A binder to this site on the bacterial YdhG-like domain-containing protein faces a mixed chemical problem: it must cover hydrophobic side chains on a largely helical surface while accommodating the glutamates, lysine and arginine around them. The binder here is a nanobody, and residues are numbered sequentially along each chain. Every structure and binding effect described is a computed prediction, not a measurement.

Target sequence: MNPSQDKIESIDAYISQFPLDIQLILKKLRKVIKEAAPESSEKISYQMPTFVLNGNLVHFAAQKKHIGFYPTPSAIIAFEEALKDYKTSKGAIQFPFDKPIPYELVREIVLFRVAENKLK

Starting nanobody: QVQLQESGGGLVQAGGSLRLSCAASGNIFRILLTGWYRQAPGKEREFVAGILYGGRTFYADSVKGRFTISRDNAKNTVYLQMNSLKPEDTAVYYCAVLASLSDNDSDYKAYWGQGTQVTVSS

The predicted pose of the binder on its target:
Amino acid sequence: MNPSQDKIESIDAYISQFPLDIQLILKKLRKVIKEAAPESSEKISYQMPTFVLNGNLVHFAAQKKHIGFYPTPSAIIAFEEALKDYKTSKGAIQFPFDKPIPYELVREIVLFRVAENKLK
Amino acid sequence: QVQLQESGGGLVQAGGSLRLSCAASGNIFRILLTGWYRQAPGKEREFVAGILYGGRTFYADSVKGRFTISRDNAKNTVYLQMNSLKPEDTAVYYCAVLASLSDNDSDYKAYWGQGTQVTVSS
């Protein structure tokens, strides 16, 4: 393996590249997702932290001014009212760093995704 | 260990209403989510409505504004009120739960009911 060309291959390594205040947010986000999906496994996919449970469950990434959270289009449709004050696209939600990250909403969305992947 | 009993299905005219019930029994520590799903002949099972442990509800686009999910904790029962029914709502409706059986269960298990037929005539 060429270390100078190695990709980020773990969520720990992904988080370590950010300033400390962003690292704290990302560590808490990771913890909340694991609590909602305790049997999920972790990987890097699409160069992002990825949680897997009977397929891809959720992804997240730190952007310059926000967290990008990727729970699939079905979750965004299902949580439309709770997400009304956030920027969303077909498969993505933006949680700005200048507002509190809604960790309990994240927990609920992850539980919904766990149910989707287990109840198919 | 966990059993789900659906009731309330039947034949109804378009524009009518039905109320489905899902009663859960067995050794359950916590129900994290209860959902209603449906499957029409020749189609895949699809999500209809759900309610989380904390009470937040969510709906498929095709039923928003017409269906309401609710919970009666005293009866361990979840309801699906279906109003303004359309022939396209015809399906077998299944109750499902995501539940844990003990406080230290690190694994959530899915349980399904047997289904109840809903038929909406035009």

Each mutant is made from, and compared with, the best design so far, called the parent.

The first mutant changes Leu52 to Val in CDR2, where the leucine rests against target Phe79, Glu108 and Leu111. It ranks far worse, and leucine stays. No reliable pose emerges, so any explanation is tentative, but valine may be too short to span these residues.

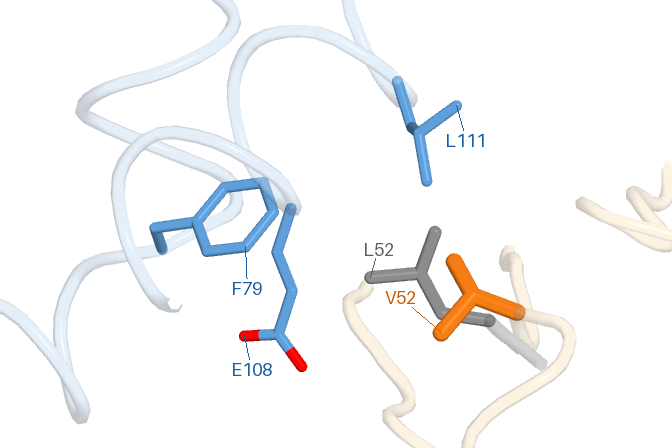
Leu52 to Val, laid onto the parent's pose, with the old side chain gray, the new one orange and target Phe79, Glu108 and Leu111 blue. Throughout, dashed lines are the polar contacts of just the one model drawn; the text goes by what most predictions agree on, which may be fewer bonds.

Phe58 to Val alters a CDR2 residue that contacts target Ala78 and Phe112. The mutant is predicted to bind more tightly and becomes the parent. Valine keeps both contacts and adds target Phe79, while binder Ser106 reaches target Pro38. The smaller hydrophobic group probably fits more easily beside the target's aromatic rings.

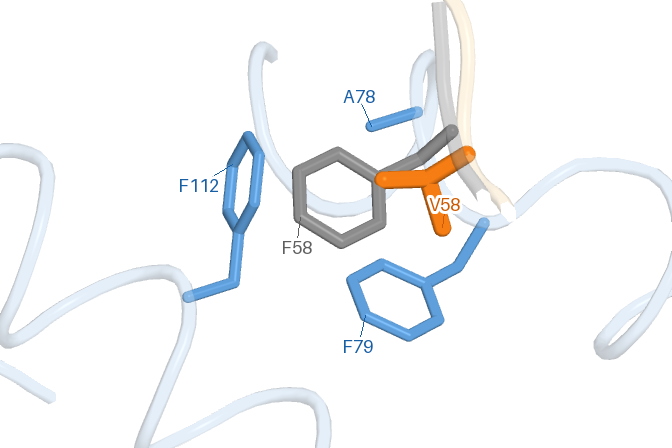
Phe58 to Val, with target Ala78, Phe79 and Phe112.

Arg56 to Lys replaces a CDR2 side chain that lies against target Phe79 and Glu108 and forms a salt bridge with the latter. This mutant ranks far worse and is dropped. Its placement on the target is uncertain. Positive charge alone appears insufficient, perhaps because lysine lacks arginine's reach and flat, hydrogen-bonding guanidinium group.

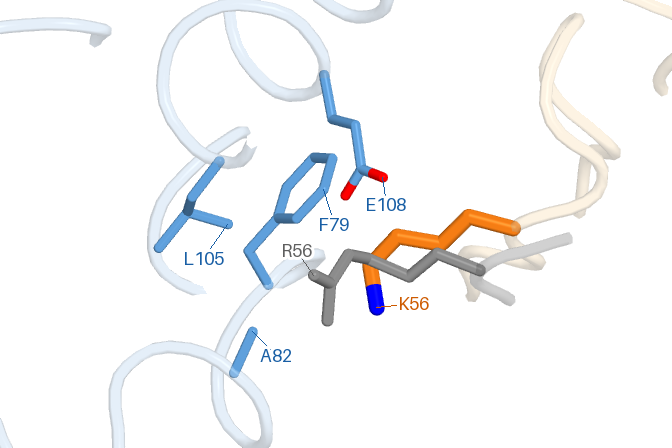
Arg56 to Lys, with target Phe79, Ala82, Leu105 and Glu108.

In CDR3, Leu98 to Val shortens a side chain that covers target Val114 and Ala115. Predicted binding is weaker, so leucine is retained. Valine touches target Ala115, Lys118 and Leu119 but leaves Val114. Contacts also shift elsewhere: binder Leu32 picks up target Val114, for example, and binder Phe47 loses target Phe112. The shorter, β-branched residue may seat the interface less well.

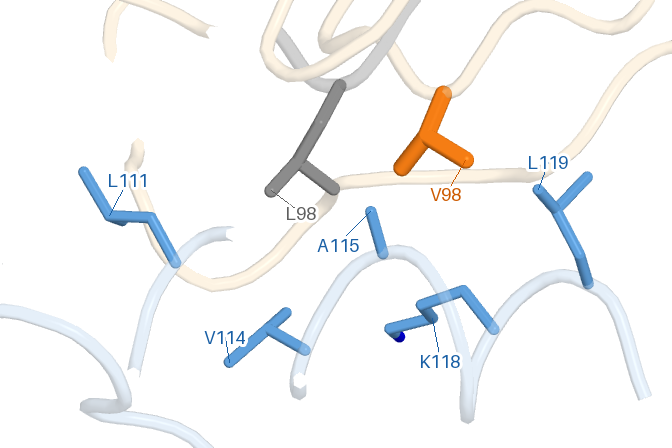
Leu98 to Val, with target Leu111, Val114, Ala115, Lys118 and Leu119.

Arg56 to Asn puts a short, neutral amide in place of the arginine that meets target Phe79 and pairs with Glu108. The mutant is predicted to bind much more weakly, and the parent stands. Asparagine still touches and hydrogen-bonds to target Glu108, but the salt bridge and the Phe79 contact are gone. New polar contacts from CDR3 apparently do not compensate. Together with the lysine result, this suggests that arginine's shape matters alongside its charge.

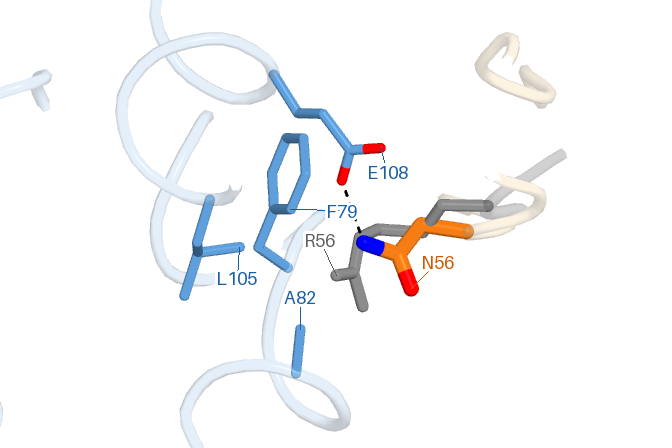
Arg56 to Asn, with target Phe79, Ala82, Leu105 and Glu108.

Binder Tyr108 to Gln changes a CDR3 residue that contacts target Pro38 and Leu111, hydrogen-bonds to the backbone of target Glu35, and bonds through its own backbone to target Lys118. The mutant ranks better and is carried forward. Glutamine keeps the Pro38 and Lys118 interactions and hydrogen-bonds to the backbone of target Ala36 instead. Neighboring binder Asp107 loses its salt bridge to target Lys118 but also stops pressing against the like-charged Glu39. A slimmer, flexible polar group may better suit this junction of helix and loop.

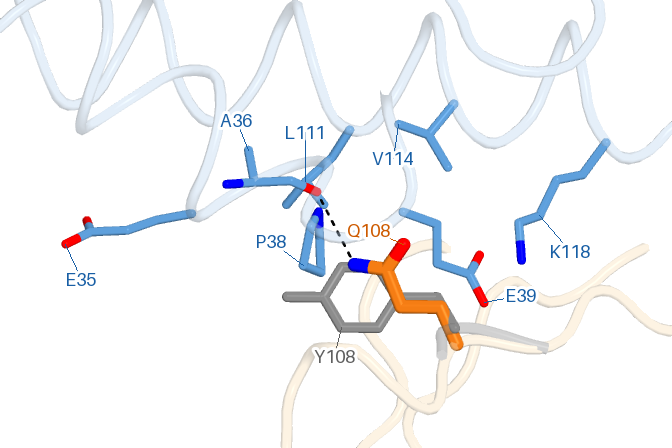
Tyr108 to Gln, with target Glu35, Ala36, Pro38, Glu39, Leu111, Val114 and Lys118.

Leu33 to Gly removes a CDR1 side chain that, in this parent, sits against target Phe112. The mutant ranks worse and is set aside. The nanobody adopts a different pose, with glycine only grazing target Leu119. Leucine may help hold the orientation through hydrophobic contact, or glycine may make the loop too flexible.

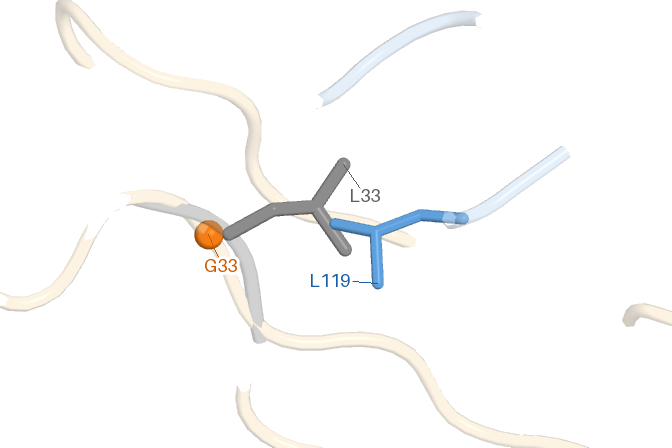
Leu33 to Gly, with the parent laid onto the new pose and target Leu119 drawn.

A double mutant combines Leu33 to Arg, at the same contact with target Phe112, and Tyr59 to Asn, at a CDR2 position that brushes target Ile77 and Ala78. It ranks far worse, and neither change is kept. The complex cannot be modelled with confidence. Placing a charge against a hydrophobic surface is a plausible cost, but the effects of the two changes cannot be separated.

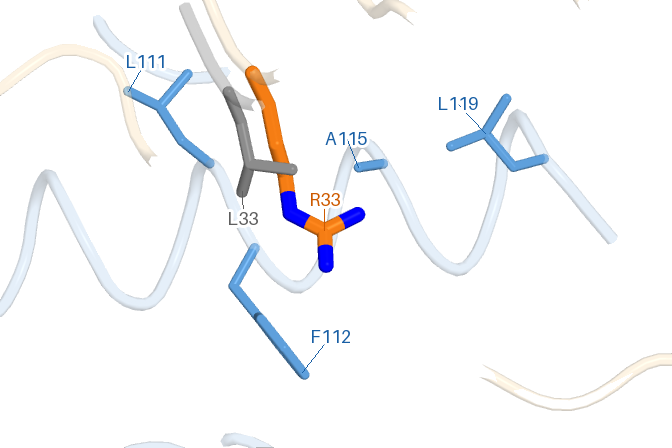
Leu33 to Arg, with target Leu111, Phe112, Ala115 and Leu119.

Asp105 to Thr removes a charge from a CDR3 residue in marginal contact with target Pro38. Predicted binding is essentially unchanged, and the parent keeps aspartate. Threonine only skims target Glu35 and Pro38, consistent with a peripheral position that contributes little.

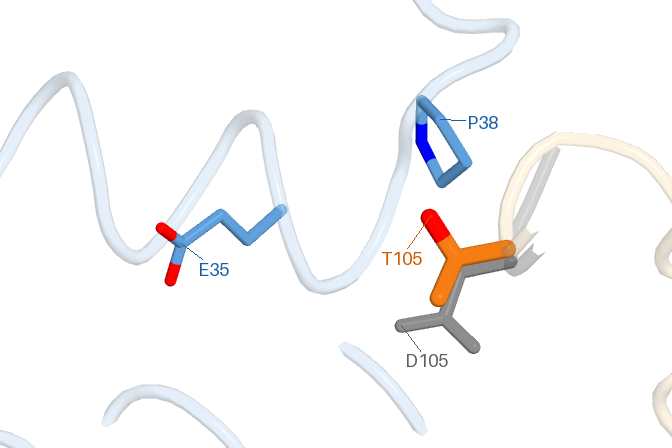
Asp105 to Thr, with target Glu35 and Pro38.

Tyr53 to Asp and Gly54 to Thr together alter two CDR2 residues that have no consistent contact with the target. The mutant is predicted to bind more tightly, and both changes pass into the parent. Asp53 forms a salt bridge with target Arg107, Thr54 touches and hydrogen-bonds to target Glu108, and binder Leu52 regains contact with target Leu111. Engaging the charged residues beside the hydrophobic patch probably helps, although neither change can be credited alone.

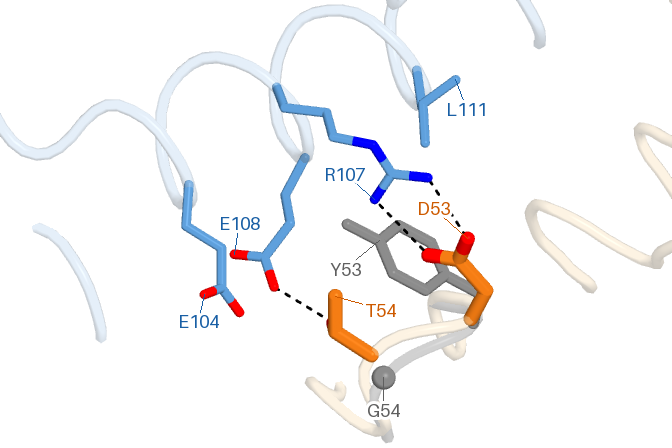
Tyr53 to Asp and Gly54 to Thr, with target Glu104, Arg107, Glu108 and Leu111.

Leu52 to Val is next combined with Arg56 to Gln. In the parent, the leucine contacts target Glu108 and Leu111, while the arginine lies along target Phe79, Ala82 and its salt-bridge partner Glu108. The mutant ranks worse and is discarded. Valine no longer reaches Leu111, and glutamine gives up Ala82 and the salt bridge. Either loss could matter, but the contacts do not explain why the penalty is milder than for valine alone in the starting design.

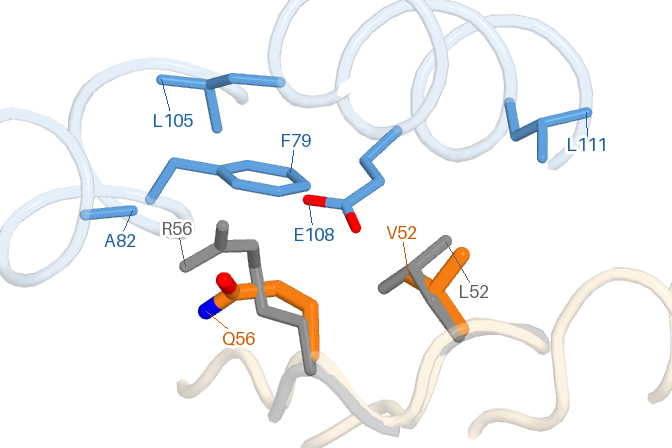
Leu52 to Val and Arg56 to Gln, with target Phe79, Ala82, Leu105, Glu108 and Leu111.

Leu98 to Trp enlarges the CDR3 side chain over target Val114 and Ala115. Predicted binding is much weaker, and leucine remains. Tryptophan contacts target Val114 and Lys118, while binder Gln108 loses its hydrogen bonds to target Ala36 and Lys118, and binder Ala110 also leaves Lys118. The bulky ring probably displaces its neighbors. Given the valine result, this position seems to need an intermediate size.

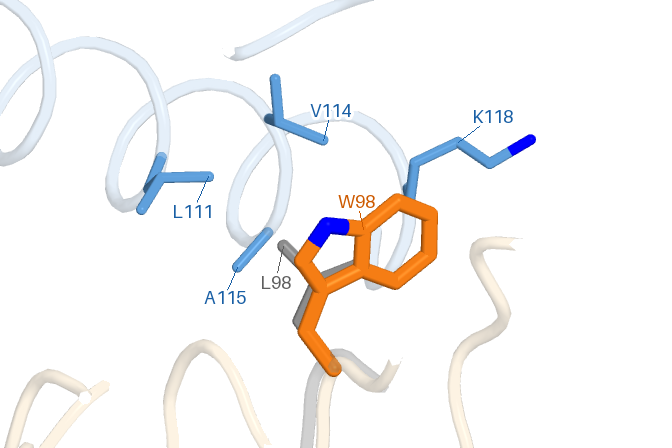
Leu98 to Trp, with target Leu111, Val114, Ala115 and Lys118.

Leu52 to Tyr places an aromatic ring where leucine meets target Glu108 and Leu111. The mutant ranks far worse and is not kept. Tyrosine retains both contacts and adds target Phe79 and a hydrogen bond to the Glu108 backbone. However, binder Leu33, Thr54 and Arg56 lose their packing against target Phe112, Glu108 and Ala82, respectively. The ring may gain its own contacts at the expense of the surrounding fit.

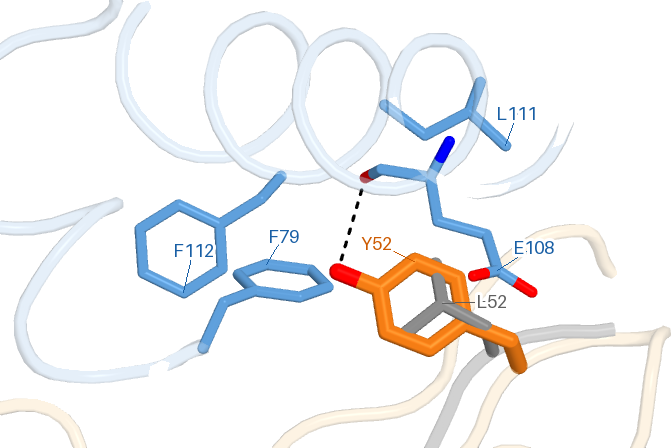
Leu52 to Tyr, with target Phe79, Glu108, Leu111 and Phe112.

Tyr59 to Phe removes the hydroxyl from the residue that lightly touches target Ile77 and Ala78. The mutant ranks about the same, so tyrosine stays. Phe59 forms a backbone-to-backbone hydrogen bond with target Ala78, without evident benefit. The hydroxyl appears dispensable.

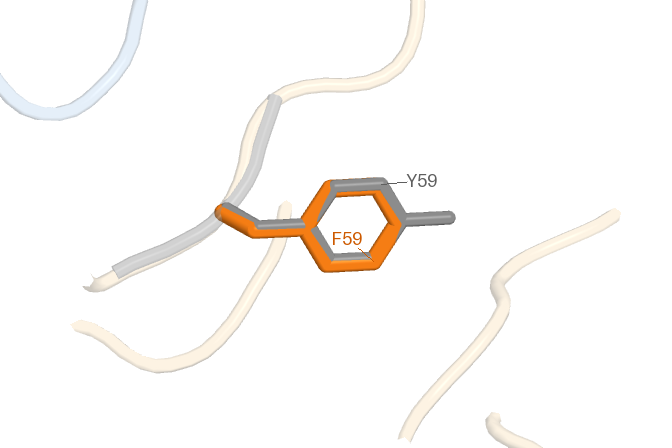
Tyr59 to Phe, with no target residue near enough to be drawn.

Thr54 to Ser removes a methyl group from the residue that touches and hydrogen-bonds to target Glu108. The mutant is predicted to bind about as tightly as the parent, which is retained. Serine preserves the hydrogen bond but not the packing, and binder Leu52 gains contact with target Phe79. The methyl group therefore seems to add little.

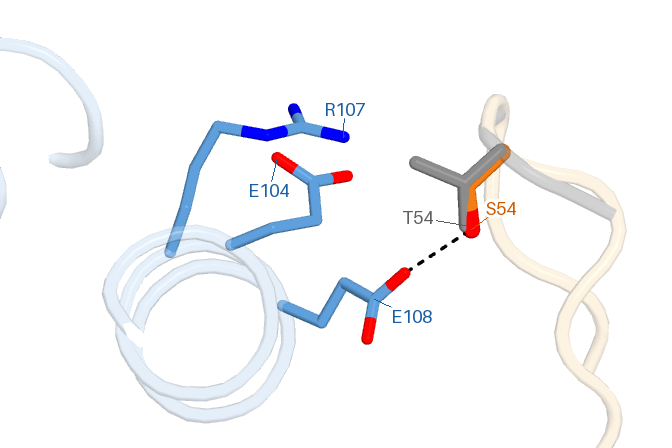
Thr54 to Ser, with target Glu104, Arg107 and Glu108.

The best design overall carries Tyr53 to Asp, Gly54 to Thr, Phe58 to Val and Tyr108 to Gln. It ranks far better than the starting nanobody, and its interface is predicted with confidence.

Final nanobody: QVQLQESGGGLVQAGGSLRLSCAASGNIFRILLTGWYRQAPGKEREFVAGILDTGRTVYADSVKGRFTISRDNAKNTVYLQMNSLKPEDTAVYYCAVLASLSDNDSDQKAYWGQGTQVTVSS

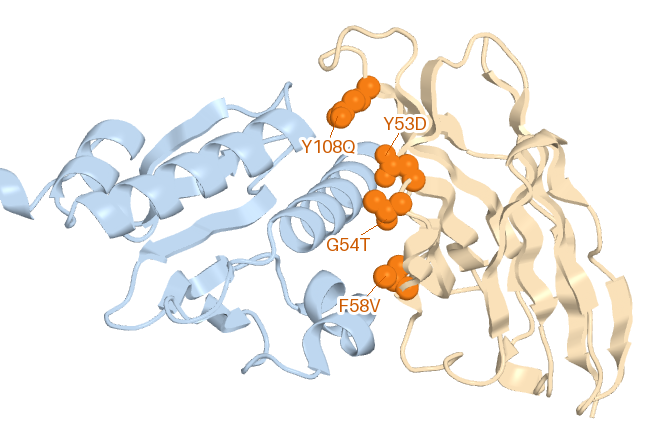
The final complex, with the target pale blue, the binder pale orange and the side chains that differ from the start as orange spheres.

Against this target, the predictions favor closely fitted aliphatic side chains over the hydrophobic patch: binder Leu52 on target Leu111, Leu98 on target Val114 and Ala115, Leu33 on target Phe112, and a compact Val58 on target Ala78 and Phe79. The binder's framework extends the cover, with Phe47 on target Phe112 and with Tyr37 and Trp112 on target Leu119, although these positions are untested.

Around the patch, the predictions favor arginine at binder position 56 to pair with target Glu108, and glutamine over tyrosine at binder position 108, where it bonds to the backbone of target Ala36. They also favor binder Asp53 opposite target Arg107, combined with threonine or serine at position 54 to hydrogen-bond to target Glu108. Binder positions 59 and 105 tolerate phenylalanine and threonine, respectively. The changes they disfavor are shrinking or enlarging binder Leu52 and Leu98, removing the side chain of Leu33 or possibly giving it a charge, and replacing Arg56, even with lysine.